The nanobody in this run covers a mixed surface on its target, a bacterial HTH hxlR-type domain-containing protein. Helices supply much of the patch, with a charged loop and some strand residues alongside. All structures and outcomes here come from a structure prediction model rather than from measurement, and real binding may differ.

Target sequence: MAQRRGEEIERCRSVSTIQRMIGGKWKIEILFYIALKDVRHFGQLRRCIGNISESTLSKQLKELVEDGFLARTDFGEVPPRVEYALTPRGESFVPILLAMKQWGEAELGL

Starting nanobody: QVQLQESGGGLVQPGGSLRLSCTASESILNLLNVGWYRQISGKERELVARIWIAVDVTDYSDSVKGRFTITRDNTKNTVYLQMNSLKRGDTAVYYCNAEKGDDEIVHRIWGQGTQVTVSS

Residues are numbered sequentially along each chain, not by an antibody scheme. At the start, the binder's CDR1 meets target Pro88 and Glu91, and its CDR2 lies across the helical residues Leu36, Glu91, Ser92, Val94, Pro95 and Leu98. CDR3 reaches the target's loop residues Asp38 and Arg40 and its strand residue Ala85, while framework Tyr37 hydrogen bonds to target Asp38. Each round is compared with the current lead, initially this design.

Round 1 tests E99D in CDR3. The binder's Glu99 forms a salt bridge with target Arg40 and sits near the like charge of target Glu91. The variant is far inferior by the score and is dropped. The model cannot place it on the target with confidence, so there are no new contacts to read. Aspartate keeps the charge and is only one methylene shorter, and why that costs so much in this background is unclear.

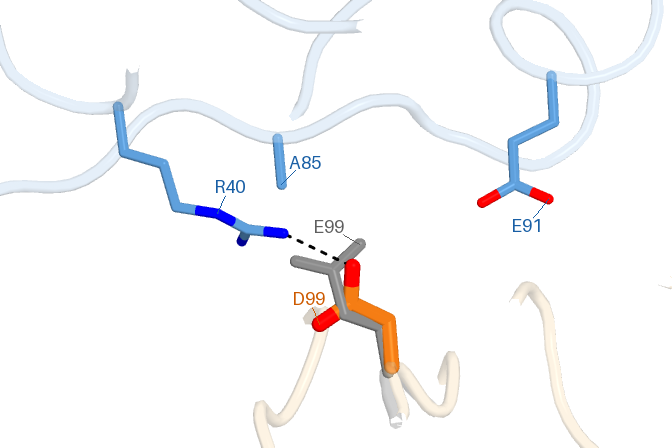
E99D beside target Arg40, Ala85 and Glu91, with the old side chain in gray, the new one in orange and the target's residues in blue. Dashes in these pictures mark polar contacts in a single prediction; the text counts only contacts that most of the models share.

Round 2 makes W52I in CDR2, where Trp52 rests against target Leu36, Glu91 and Val94. By the score, the result is far inferior. No reliable binding arrangement emerges. Isoleucine is hydrophobic too, but a short, branched side chain probably cannot cover the surface that a flat ring spans.

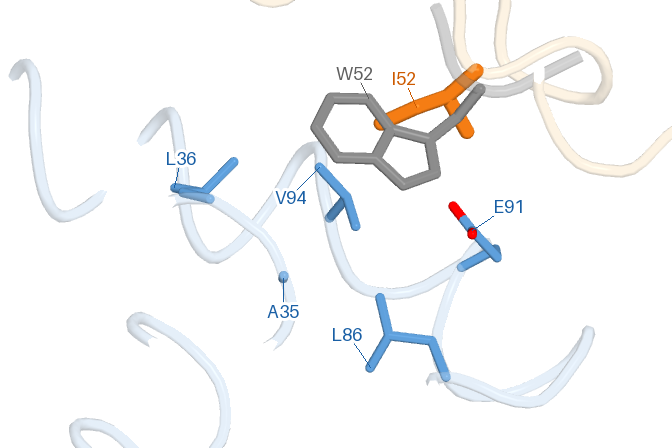
W52I with target Ala35, Leu36, Leu86, Glu91 and Val94.

Round 3 turns to V55L, also in CDR2. Val55 lies against Ser92 and Pro95 on a target helix. This substitution is inferior by the score, and the binder's placement becomes uncertain. Leucine is longer and branches farther from the backbone, which may fit poorly where the loop runs close to the helix.

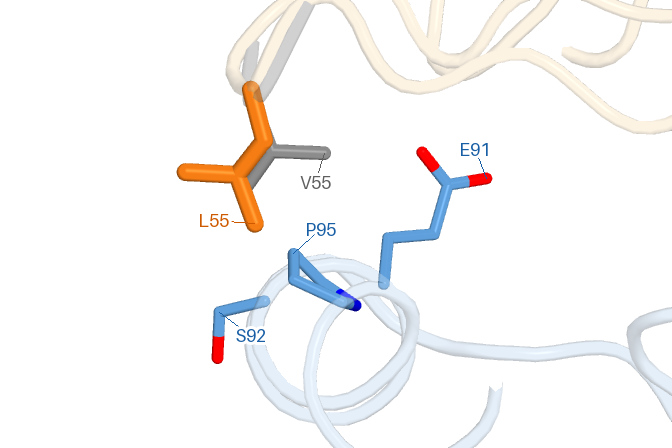
V55L laid onto the earlier design's pose, near target Glu91, Ser92 and Pro95.

Round 4 tries V55T at the same contact with target Ser92 and Pro95. It comes out far inferior by the score, again without a dependable model of the complex. Threonine has nearly the shape of valine but trades a methyl for a hydroxyl, so the likely inference is that this spot needs a nonpolar surface as well as the right size.

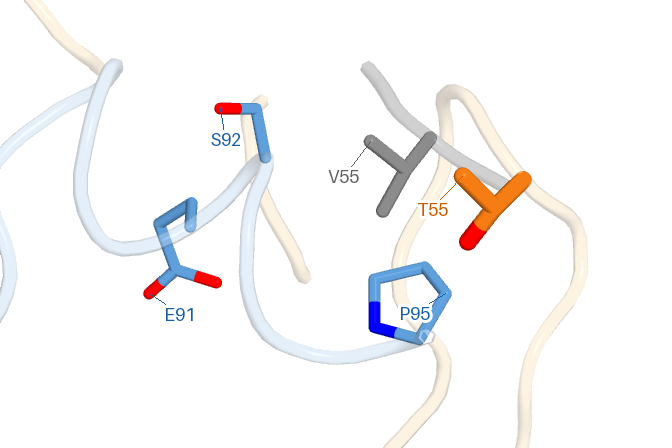
V55T with target Glu91, Ser92 and Pro95.

Round 5 applies W52F to the tryptophan that touches target Leu36, Glu91 and Val94. The variant is superior by the score and becomes the current lead. Phe52 keeps all of those partners. Elsewhere, binder Arg50 gains a hydrogen bond to the backbone of target Ala35, while binder Asp59 loses its salt bridge with target Lys101. A smaller ring may preserve the flat packing while letting CDR2 settle a little differently against the helices.

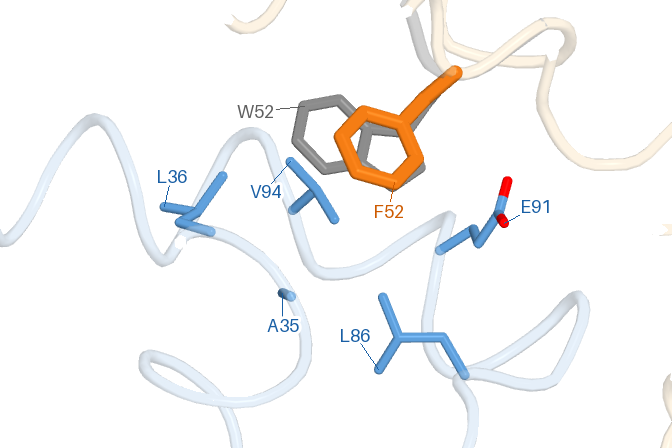
W52F among target Ala35, Leu36, Leu86, Glu91 and Val94.

Round 6 introduces D102V in CDR3, where Asp102 only grazes target Thr87 and Pro88. The outcome is inferior by the score. Val102 makes no consistent contact with the target. The substitution may simply put a hydrophobic group in an exposed place, or disturb the loop's shape, but the contacts say little about the cause.

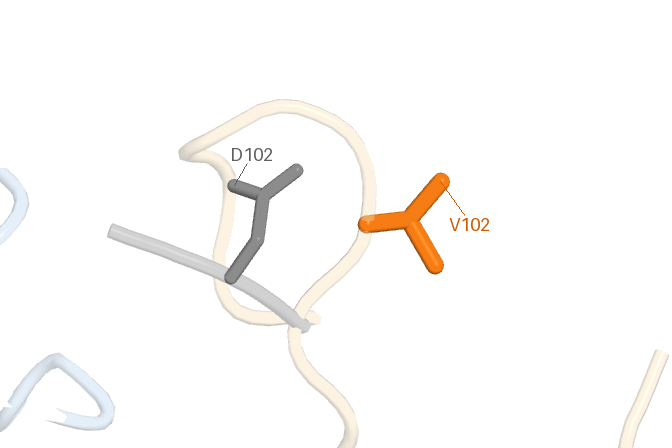
D102V, with the old binder laid onto the new pose and no target residue close enough to be drawn.

Round 7 moves one position back, to G101M. The binder's Gly101 makes only a faint contact with target Pro88. This design is superior by the score and takes over as the current lead, carrying W52F+G101M. Met101 packs against target Thr87 and Pro88. A flexible, nonpolar side chain plausibly fills space that glycine leaves empty, where a target loop runs into a helix.

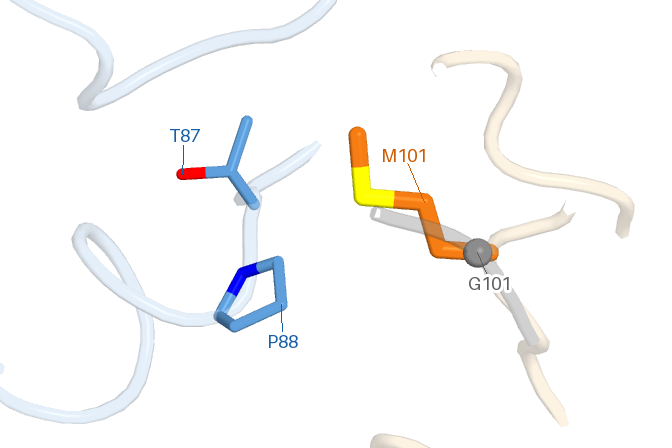
G101M next to target Thr87 and Pro88.

Round 8 examines F52Y, at the ring that sits on target Leu36, Glu91 and Val94. The two designs are about level by the score, so Phe52 stays. Tyr52 keeps the same packing and adds a hydrogen bond to the backbone of target Ala35, while binder Arg108 no longer packs against target Arg40. The ring seems to be what matters, and the extra hydrogen bond brings no net benefit.

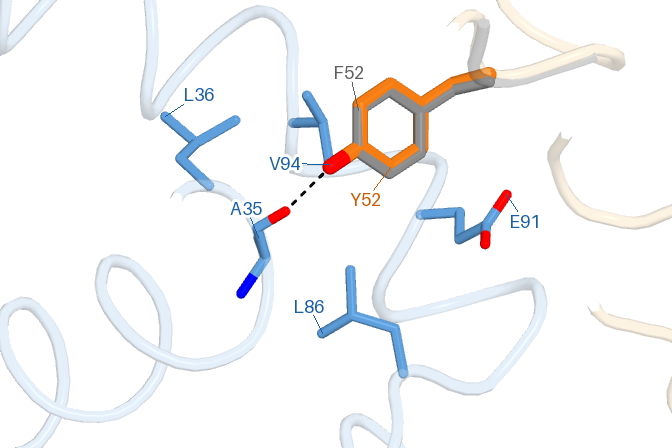
F52Y with target Ala35, Leu36, Leu86, Glu91 and Val94.

Round 9 brings V55D to the valine resting on target Ser92 and Pro95. By the score it is far inferior, and the model finds no convincing way to dock it. A carboxylate is costly to bury against a proline ring, and target Glu91 nearby may repel it. Together with leucine and threonine, this suggests that the position wants something both compact and nonpolar.

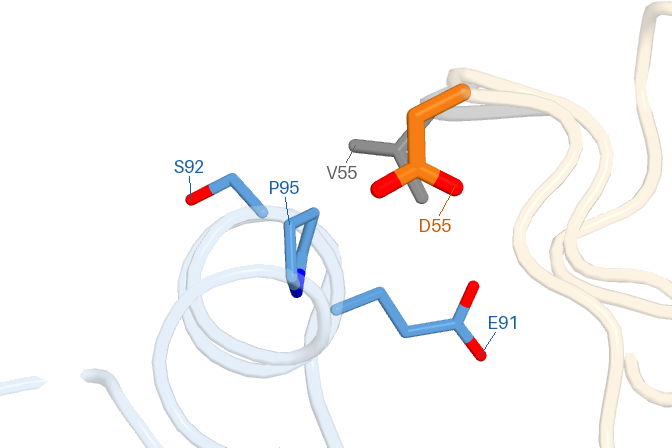
V55D laid onto the earlier design's pose, near target Glu91, Ser92 and Pro95.

Round 10 takes up N33L in CDR1, where Asn33 hydrogen bonds to target Glu91. The variant proves far inferior by the score. Leu33 hardly reaches Glu91, and binder Glu99 is no longer close to that residue either. Leucine is similar in size to asparagine but cannot donate a side-chain hydrogen bond, which probably leaves the target's carboxylate without an important partner.

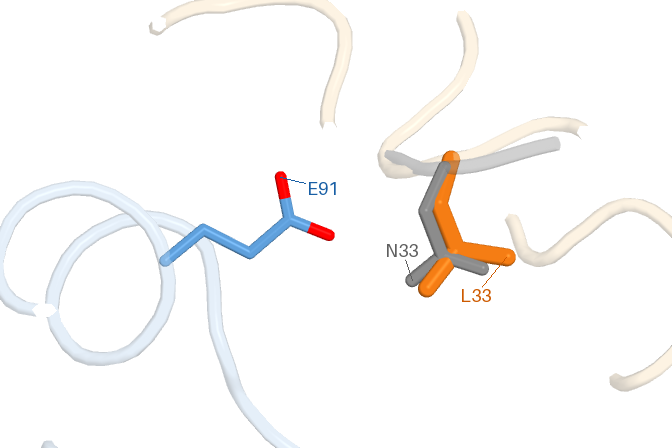
N33L facing target Glu91.

Round 11 changes the neighboring residue with L32I. Leu32 lies against target Pro88 and Glu91. The result is far inferior by the score. Ile32 keeps those contacts and adds target Thr87, and the backbone of binder Ile53 gains a hydrogen bond to Glu91. However, the binder loses Asn33's hydrogen bond to Glu91, Arg50's salt bridge with target Asp38 and Asp59's contact with target Leu36. Moving the branch closer to the backbone may shift the binder enough to spoil interactions well beyond the substitution.

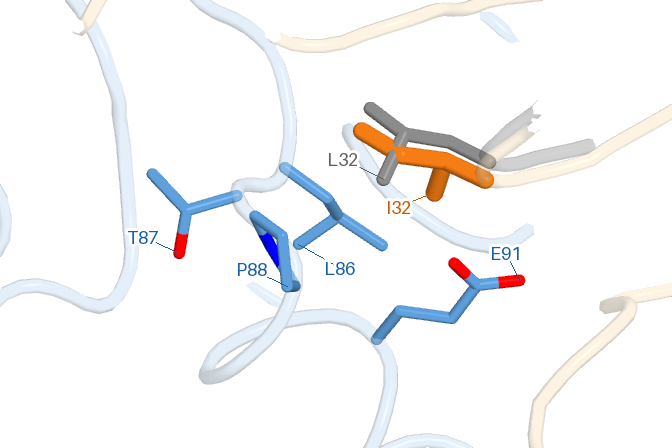
L32I with target Leu86, Thr87, Pro88 and Glu91.

Round 12 tests R50F in CDR2. Arg50 hydrogen bonds to the backbone of target Ala35 and forms a salt bridge with target Asp38, though it also sits near the positive charge of target Arg40. The substitution is inferior by the score. Phe50 finds no lasting contact, and binder Arg108 stops packing against Arg40. The arginine's polar interactions apparently outweigh any repulsion from the nearby like charge.

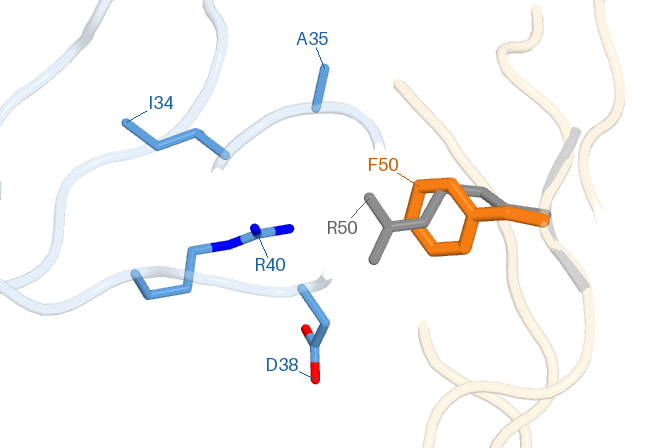
R50F near target Ile34, Ala35, Asp38 and Arg40.

Round 13 makes F52L, replacing the side chain that covers target Leu36, Glu91 and Val94. It ranks as far inferior by the score. Of those partners, Leu52 retains only Val94. Binder Val106 picks up target Ala71, but Arg50 loses its salt bridge with target Asp38, Asp59 leaves target Leu36, and framework Lys65 moves away from target Lys101. As with isoleucine, an aliphatic side chain seems unable to span this patch and hold the surrounding contacts in place.

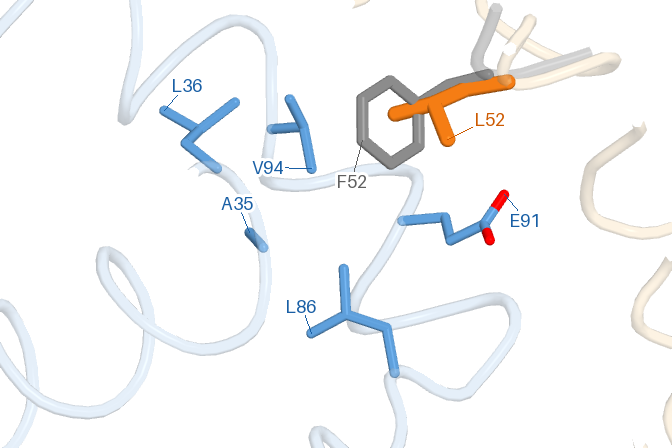
F52L with target Ala35, Leu36, Leu86, Glu91 and Val94.

Round 14 repeats E99D, now on the W52F+G101M background. Binder Glu99 still pairs with target Arg40 and lies near target Glu91. This time the variant is superior by the score and becomes the current lead. Asp99 keeps both the salt bridge and the nearby like charge, so the contacts do not explain the gain. The contrast with round 1 suggests that the shorter acid depends on its context, though nothing separates the roles of Phe52 and Met101 in this.

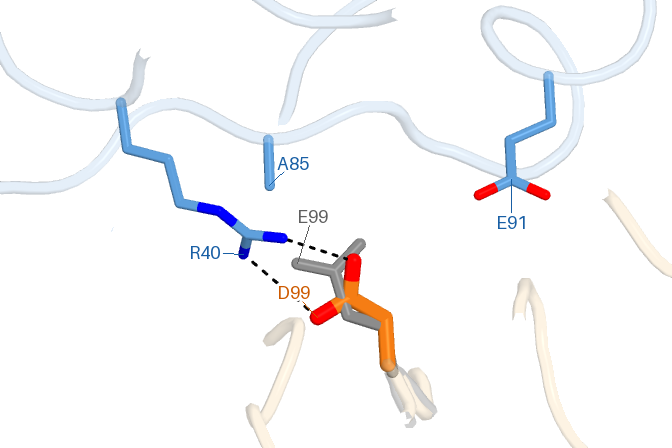
E99D with target Arg40, Ala85 and Glu91.

Round 15 tries E104D in CDR3, where Glu104 just brushes Ala71 on a target strand. The design is essentially unchanged by the score, and the substitution is not kept. Asp104 makes the same marginal contact. At the rim of the interface, the length of the acid appears to matter little.

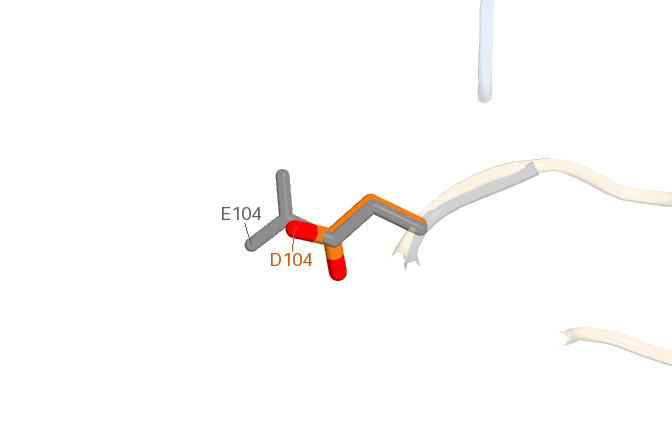
E104D, with no target residue close enough to be drawn.

Round 16 tests M101Y. In the current lead, Met101 packs against target Pro88. The variant is on a par by the score, so methionine stays. Tyr101 contacts target Thr87 as well as Pro88. The site seems to accept either a flexible chain or a ring, provided that some side chain covers the proline.

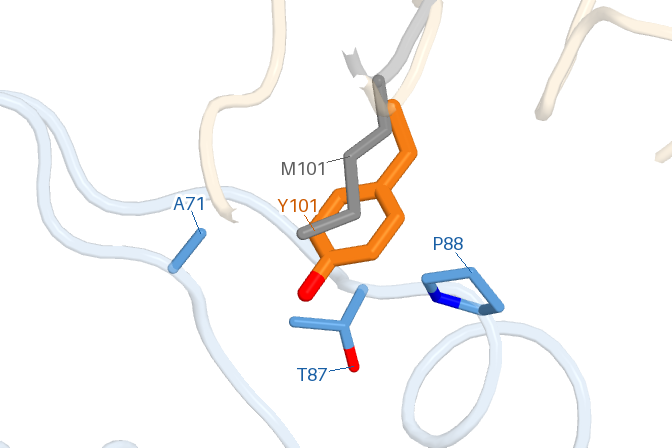
M101Y near target Ala71, Thr87 and Pro88.

The best design of the run carries W52F+E99D+G101M. It is far superior to the starting nanobody by the score, and its predicted interface is moderately confident.

Final nanobody: QVQLQESGGGLVQPGGSLRLSCTASESILNLLNVGWYRQISGKERELVARIFIAVDVTDYSDSVKGRFTITRDNTKNTVYLQMNSLKRGDTAVYYCNADKMDDEIVHRIWGQGTQVTVSS

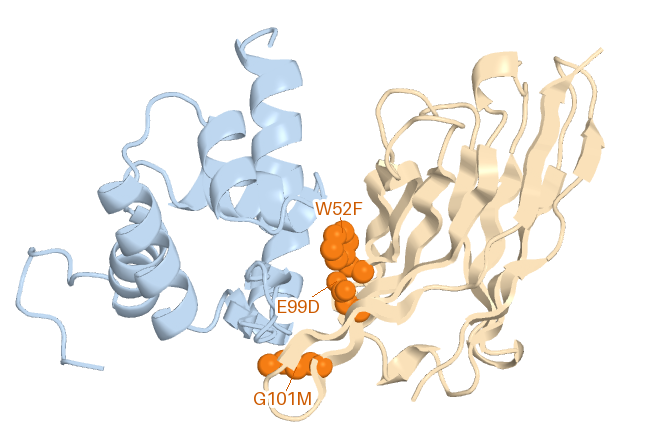
The whole final complex, with the target in pale blue, the binder in pale orange and the side chains that differ from the start as orange spheres.

On the helical part of this target, the predictions favor closely fitted packing. Binder position 52 needs an aromatic ring over target Leu36, Glu91 and Val94, with phenylalanine and tyrosine about equal and phenylalanine ahead of tryptophan. Position 55 favors a small, nonpolar valine against target Ser92 and Pro95. Target Pro88 is best covered by leucine at binder position 32 and a substantial side chain, such as methionine or tyrosine, at 101.

Around that packing, the predictions favor matched polar partners: binder Asn33 for target Glu91, binder Arg50 for target Asp38 and the Ala35 backbone, and an acid at 99 for target Arg40. Aspartate is preferred there only in the design that already has Phe52 and Met101. Binder Tyr37 and Arg108 also engage target Asp38, although neither is varied in this run. The changes to avoid are leucine or isoleucine at 52, a longer or polar residue at 55, isoleucine at 32, and hydrophobic replacements for Asn33, Arg50 or the peripheral Asp102.